# Reading a minibinder's interface with a MIP18 family-like protein

The starting design is a 68-residue minibinder that sets two helices and their connecting loop against a bacterial MIP18 family-like domain-containing protein.

Target sequence: MSNDDDRSVRDFMPEPGGTTDLSAQAGASLPSGEEAADKSKIIEALRTVYDPEIPVNIYDLGLVYRSDIDHRGRVAVEMTLTAPACPVASEMPQWVADAVASVEGVGEVHVCLVWDPPWDQDMMSEDARLELGMF

Starting binder sequence: SPPSPRERLYRRAVAMHRYNRAMWRRAGYSIEAQLERIRVLIYAIYGGYSERDLEDGLAEAFAELRRQ

Predicted starting complex, target first:
Amino acid sequence: MSNDDDRSVRDFMPEPGGTTDLSAQAGASLPSGEEAADKSKIIEALRTVYDPEIPVNIYDLGLVYRSDIDHRGRVAVEMTLTAPACPVASEMPQWVADAVASVEGVGEVHVCLVWDPPWDQDMMSEDARLELGMF
Amino acid sequence: SPPSPRERLYRRAVAMHRYNRAMWRRAGYSIEAQLERIRVLIYAIYGGYSERDLEDGLAEAFAELRRQ
């Protein structure tokens, strides 16, 4: 903890796709007979995950481009970031995967970062804009 | 009365630094890298400021943050 302040060299995170795919997975097959969660429960979970630099959840920031769940509880999430070079950007897909996998009725979760279209402030919900004082 | 655009930028920069400083220090960011990150984030989130207005409006905040 205290040693992190003494490091002399720290790069911001490399561009996605420059080293490895930024993706994450969590959860396990939904047990037989268990009913899959509906999409509203997935969105609720996504609203519990906050951007590490902006105190707004990722769903209201407009960072989630796709969130689908099938009848077997398999979830696919495509998301992006507000700006490149966030120091914890590579960790966010796993945070999302873990949050979604904790939902009852969710089985396997796959999350990936996508860069097209680039995020824009117009993608934020009205609630996020109000919280950030944009009106 | 509502705060001026310069005062808003000052408050936003200071608040953003307070929210992020522990994480940025742990990641090894120098104070100058932290200030540059603030500029990037304010530009991305709070559009509608010209480059000159951002530079002028943030100067006071950045001077203060460098002293801390």
């Amino acid at each position: 903890m205290s040693n992190d302040d003494d490091r002399s060299v720290r790069d911001f995170m490399p561009e996605p796709g420059g080293t490895t795919d930024l993706s994450a997975q969590a959860g396990a097959s939904l047990p037989s007979g268990e009913e899959a969660a509906d999409k509203s429960k997935i969105i609720e979970a996504l609203r519990t995950v906050y951007d590490p630099e902006i105190p707004v959840n990722i769903y209201d920031l407009g960072l989630v481009y796709r969130s689908d769940i099938d009848h077997r509880g398999r979830v696919a999430v495509e998301m992006t970031l507000t700006a490149p070079a966030c120091p914890v950007a590579s960790e966010m897909p796993q945070w999302v995967a873990d949050a979604v996998a904790s939902v009852e009725g969710v089985g396997e979760v796959h999350v990936c970062l996508v860069w097209d279209p680039p995020w824009d402030q117009d993608m934020m919900s009205e609630d996020a804009r109000l919280e950030l004082g944009m009106f | 009365s509502p705060p001026s655009p310069r005062e808003r930028l000052y408050r936003r920069a200071v608040a953003m630094h307070r929210y992020n400083r522990a994480m940025w220090r742990r990641a090894g960011y120098s104070i100058e890298a932290q200030l540059e990150r603030i500029r990037v984030l304010i530009y991305a989130i709070y559009g509608g400021y010209s480059e000159r207005d951002l530079e002028d409006g943030l100067a006071e905040a950045f001077a203060e943050l460098r002293r801390q």

All structures and binding effects here are computed predictions, not experimental findings.

The binder's Tyr19, Asn20, Trp24, Arg37 and Leu41 gather around Glu53 in a target loop, with binder Met23 and Ile45 touching its neighbors. Binder Tyr29 meets another target loop at Ala85 and Pro87, while binder Arg12 and Tyr46 reach the target's C-terminal end.

## Arg8 to Phe, Tyr29 to Ile

Arg8, in the binder's first helix, has no lasting contact, while Tyr29 in its loop touches target Pro87 and hydrogen-bonds to the Ala85 backbone. What happens when they become Phe and Ile?

The design is predicted to bind far better and becomes the running best. Phe8 rests on target Gly133, Ile29 has no steady partner, and binder Arg12 loses its hydrogen bond to Gly133. A ring lying against glycine's exposed backbone may explain the gain, though neither edit is tested alone.

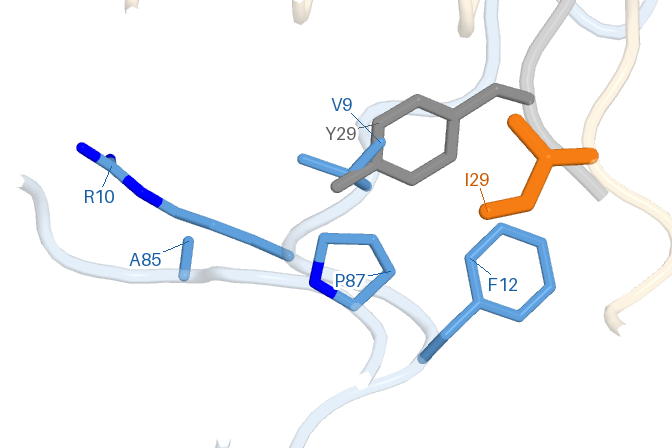
Tyr29 to Ile near target Ala85 and Pro87, with the old side chain gray, the new one orange and target residues blue. Only one of the repeated predictions is pictured each time, with dashes for its possible hydrogen bonds; the text counts only contacts that most of the models share.

## Tyr19 to Glu, Met23 to Ile, Ala44 to Arg

In the first helix, Tyr19 covers target Glu53, Ile54 and Pro55, and Met23 meets Pro52. Ala44, in the second, grazes target Thr82, Trp119 and Gln121. How do Glu, Ile and Arg fare in their places?

Together they are predicted to impair binding severely, and the binder cannot be placed reliably. Repulsion between Glu19 and target Glu53 is one possible cause.

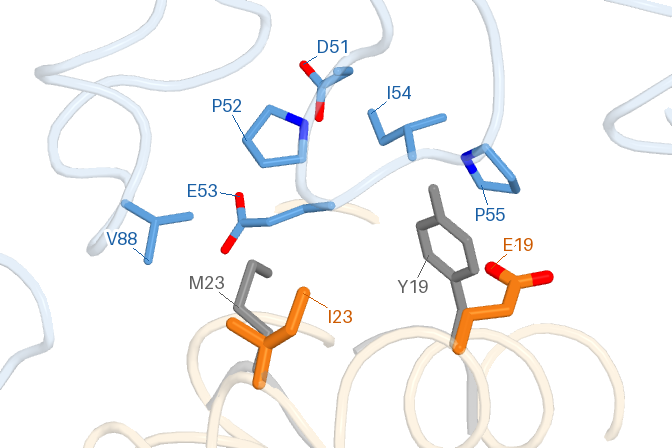
Tyr19 to Glu and Met23 to Ile, overlaid on the earlier pose near target Pro52, Glu53 and Pro55.

## Phe8 to Tyr, Tyr46 to Ala

Phe8 lies on target Gly133, while Tyr46 in the second helix touches target Met134 and hydrogen-bonds to the Leu132 backbone. What if they become Tyr and Ala?

Predicted binding is far worse, with no dependable arrangement of the complex. Losing the ring against Met134 may be costly, but the added hydroxyl at position 8 could also matter.

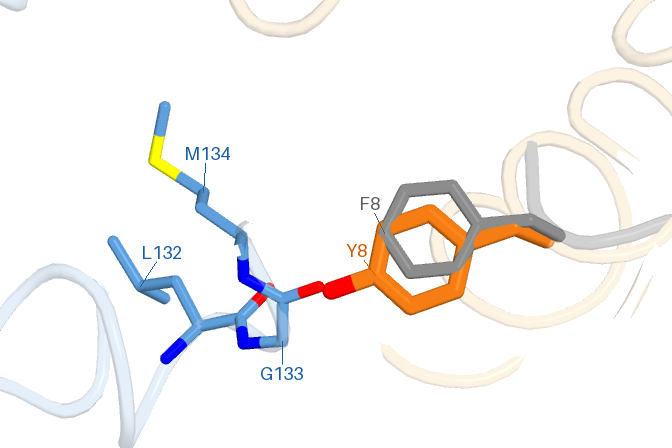
Phe8 to Tyr, overlaid on the earlier pose beside target Leu132, Gly133 and Met134.

## Ile29 to Phe

Ile29 in the binder's loop has no steady hold on the target. Does Phe change anything?

This edit is computed to be favorable and is carried forward. Phe29 settles against target Pro87, although binder Arg37 loses some packing against target Glu53. Aromatic faces pair well with proline rings, which probably accounts for the gain.

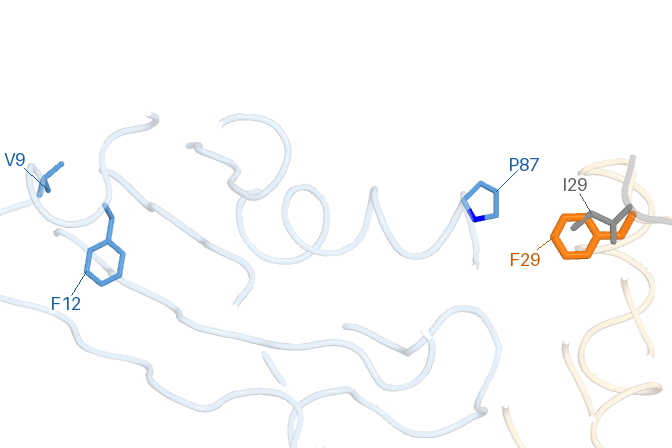
Ile29 to Phe near target Val9, Phe12 and Pro87.

## Arg12 to Lys, Arg37 to Pro

Arg12, in the first helix, touches target Leu132 and hydrogen-bonds to its backbone. Arg37, in the second, forms a salt bridge with target Glu53 and touches Cys86. What do Lys and Pro do here?

The design is predicted to bind much more weakly, and its placement is uncertain. Proline cannot form the salt bridge and may distort the helix, making it the likelier cause.

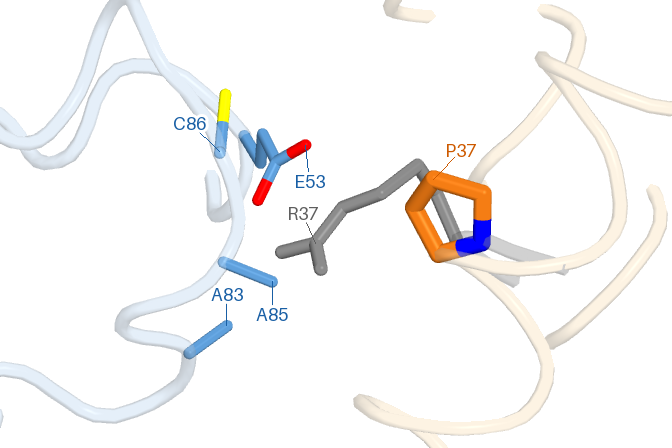
Arg37 to Pro, overlaid on the earlier pose near target Glu53 and Cys86.

## Phe8 to Ser, Tyr19 to Phe

Phe8 covers target Gly133, and Tyr19 lies against target Glu53 and Pro55. What follows from changing them to Ser and Phe?

The pair is computed to be strongly unfavorable, leaving no trustworthy contacts to inspect. The loss of either the ring at 8 or the hydroxyl at 19 could be responsible.

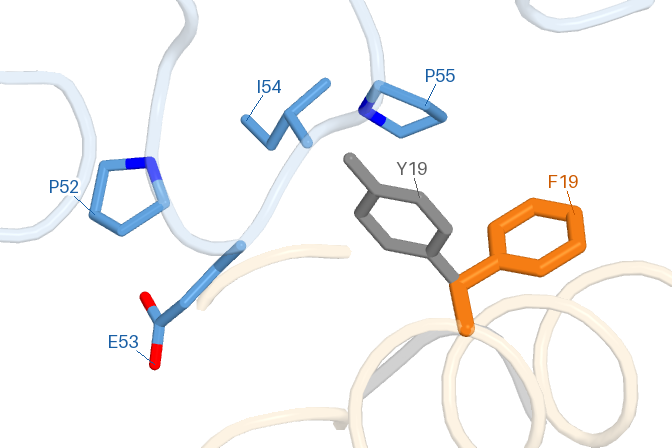
Tyr19 to Phe, overlaid on the earlier pose near target Glu53 and Pro55.

## Phe8 to Trp, Arg37 to Trp

What if Trp replaces both Phe8, on target Gly133, and Arg37, the partner of target Glu53 and Cys86?

The design is predicted to bind far worse and finds no convincing fit. Trp37 cannot balance the glutamate's charge, and either bulky ring might crowd its site.

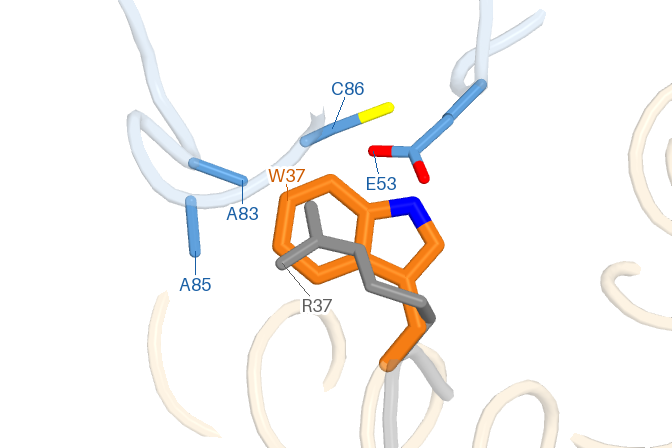
Arg37 to Trp, overlaid on the earlier pose near target Glu53 and Cys86.

## Phe8 to Arg, Tyr19 to Arg

Phe8 presents a ring to target Gly133, as Tyr19 does to target Glu53 and Pro55. How does Arg serve at both positions?

It is predicted to impair binding. Arg8 has no lasting contact, Arg19 keeps only Pro55, and binder Leu41 comes away from target Ile54. Flexible, charged chains probably cover these surfaces less well than rings.

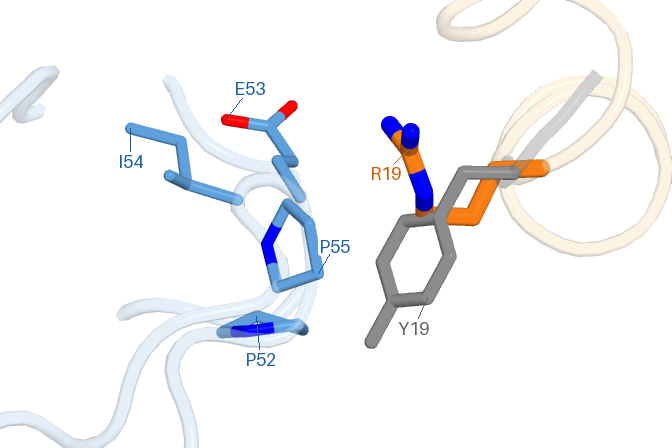
Tyr19 to Arg beside target Pro52, Glu53, Ile54 and Pro55.

## Arg37 to Val

Arg37 pairs with target Glu53 and leans on Cys86. What does Val do as the only edit?

Predicted binding is far weaker, with no reliable placement. This isolates position 37 and suggests that arginine's charge, its reach or both are needed.

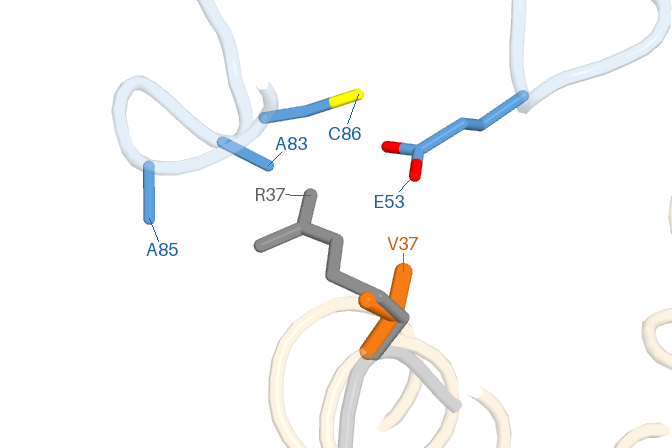
Arg37 to Val, overlaid on the earlier pose near target Glu53 and Cys86.

## Phe8 to Asn, Tyr19 to Leu

Suppose Asn replaces Phe8 over target Gly133, and Leu replaces Tyr19 against target Glu53 and Pro55. Which way does the prediction move?

The design is predicted to bind far worse. Asn8 holds nothing steadily, Leu19 retains just Pro55, and binder Leu41 loses target Ile54. These contacts resemble those with Arg at both positions and do not explain the larger drop.

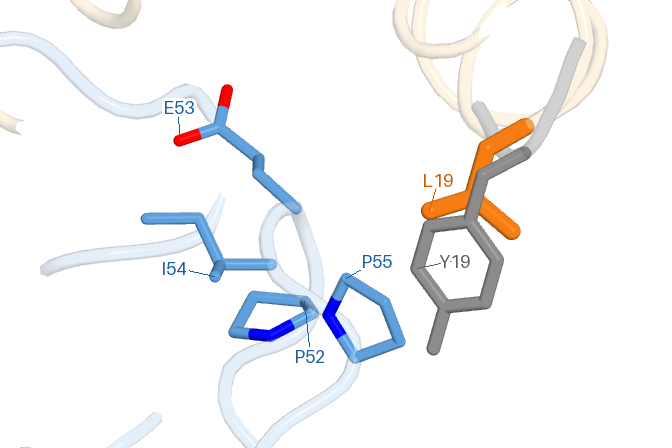
Tyr19 to Leu beside target Glu53 and Pro55.

## Arg37 to Ile

How does Ile, a little larger than Val, fare in place of Arg37 beside target Glu53 and Cys86?

It is computed to be highly unfavorable, and the binding geometry is unresolved. Extra hydrocarbon apparently cannot stand in for the salt bridge.

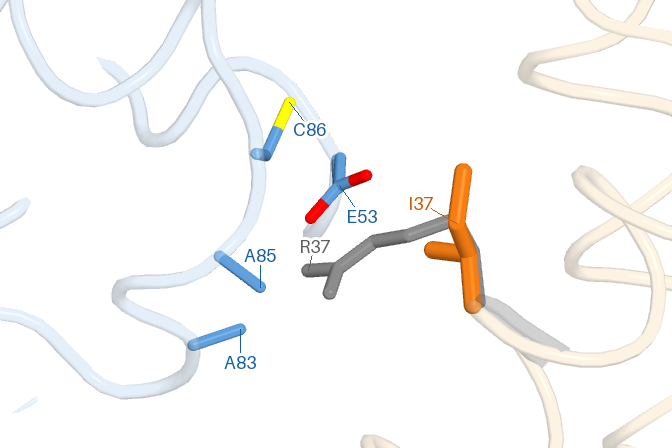
Arg37 to Ile, overlaid on the earlier pose near target Glu53 and Cys86.

## Arg37 to Leu, Leu41 to Phe, Ile45 to Phe

Along the second helix, Arg37 pairs with target Glu53, Leu41 touches target Glu53 and Ile54, and Ile45 also meets Ile54. What comes of Leu, Phe and Phe here?

The edits are predicted to impair binding greatly, and no clear pose emerges. Losing Arg37 could suffice, so little can be inferred about the rings.

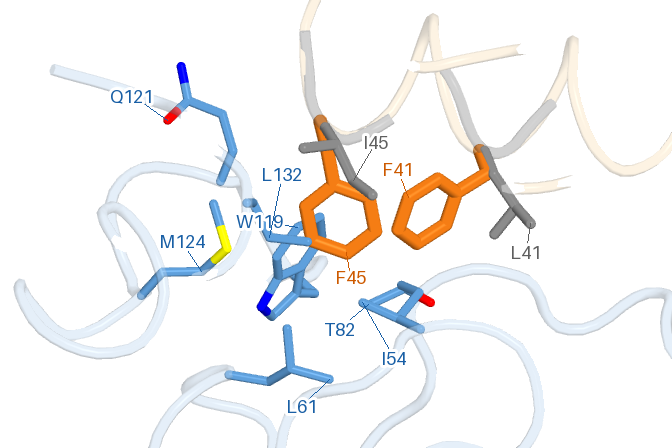
Leu41 to Phe and Ile45 to Phe, overlaid on the earlier pose near target Ile54, Thr82 and Trp119.

## Phe29 to Met, Ile42 to Met

Phe29 rests on target Pro87, while Ile42 in the second helix has no regular target partner. What if both become Met?

The design is predicted to bind more weakly. Met29 still reaches Pro87, Met42 gains no partner, and binder Leu41 loses target Ile54. A flexible chain may fit the proline less snugly, or Met42 may shift the helices.

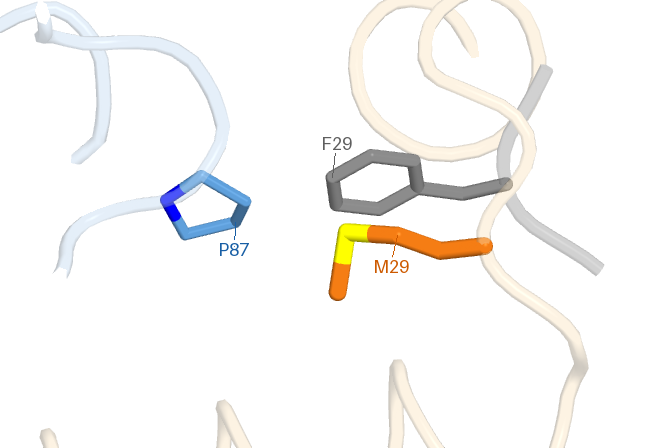
Phe29 to Met beside target Pro87.

## Asn20 to Ser, Phe29 to Leu, Tyr46 to Phe

Asn20, in the first helix, touches target Glu53 and hydrogen-bonds to its backbone. Phe29 meets target Pro87, and Tyr46 engages target Met134 and the Leu132 backbone. How do the smaller Ser, Leu and Phe compare?

This design is predicted to bind much more tightly and becomes the running best. Ser20 keeps the hydrogen bond without the packing, Leu29 keeps Pro87, and Phe46 keeps only Met134. Binder Tyr19 gains target Pro52 and a hydrogen bond to the Asp51 backbone. Binder Arg37 gains Pro87, though Leu41 loses target Ile54. Smaller side chains may let the binder seat better, but no single edit can take the credit.

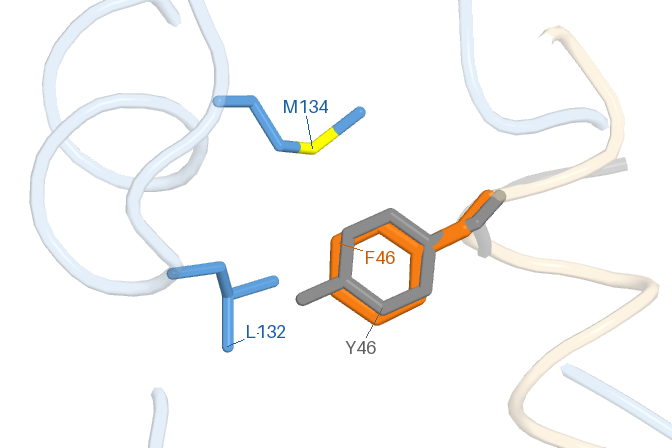
Tyr46 to Phe beside target Leu132 and Met134.

## Tyr19 to Arg, Ser20 to Asn

Tyr19 now spans target Asp51 through Pro55, and Ser20 hydrogen-bonds to the target's Glu53 backbone. What happens with Arg and Asn?

Binding is predicted to be far worse, without a credible pose. Losing tyrosine's broad contact probably contributes, yet an earlier design with Arg19 and Asn20 keeps its pose, so the surrounding residues seem to matter too.

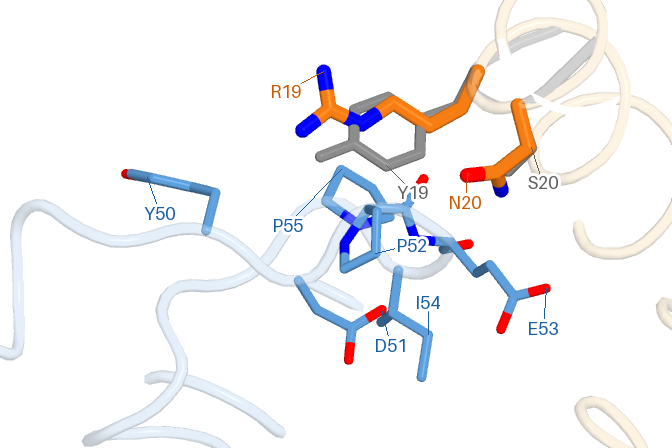
Tyr19 to Arg and Ser20 to Asn, overlaid on the earlier pose along target Tyr50 through Pro55.

## Leu29 to Phe, Ala33 to Glu, Leu41 to Ile

Leu29 touches target Pro87, Ala33 in the second helix has no stable contact, and Leu41 touches target Glu53. Where do Phe, Glu and Ile lead?

The combination is computed to be unfavorable. Phe29 keeps Pro87, Glu33 finds no partner, Ile41 adds target Ile54, and binder Ile45 adds target Met134. Binder Arg37 loses Pro87, which may outweigh those additions, though the contacts do not settle the cause.

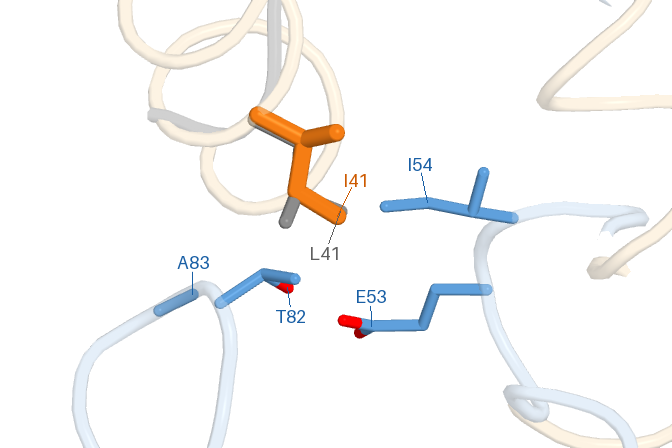
Leu41 to Ile near target Glu53 and Ile54.

## What this target wants from a binder

The best design overall carries Arg8 to Phe, Asn20 to Ser, Tyr29 to Leu and Tyr46 to Phe. It is predicted to bind far better than the start, with a confidently modelled interface.

Final binder sequence: SPPSPREFLYRRAVAMHRYSRAMWRRAGLSIEAQLERIRVLIYAIFGGYSERDLEDGLAEAFAELRRQ

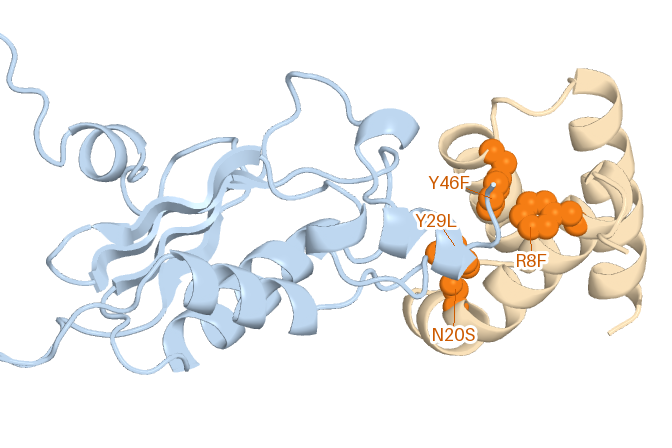
The final complex, with the target pale blue, the binder pale orange and side chains that differ from the start as orange spheres.

The predictions favor a binder built around target Glu53. Binder Arg37 supplies the salt bridge and hydrogen-bonds to the backbone of target Pro84 and Ala85. Binder Trp24 and Ser20 hydrogen-bond to the glutamate's side chain and backbone, respectively, while Tyr19 lays its ring along the same loop.

Around this polar center they favor hydrophobic side chains: Phe8 on target Gly133, Met23 on target Pro52 and Val88, Leu or Phe at 29 on target Pro87, Leu41 and Ile45 along target Glu53 and Ile54, and Phe46 on target Met134.

The clearest thing to avoid is an uncharged replacement for Arg37. Designs that replace Phe8 or Tyr19, or cut position 46 down to Ala, are also predicted to bind worse, although that evidence comes only from combined edits.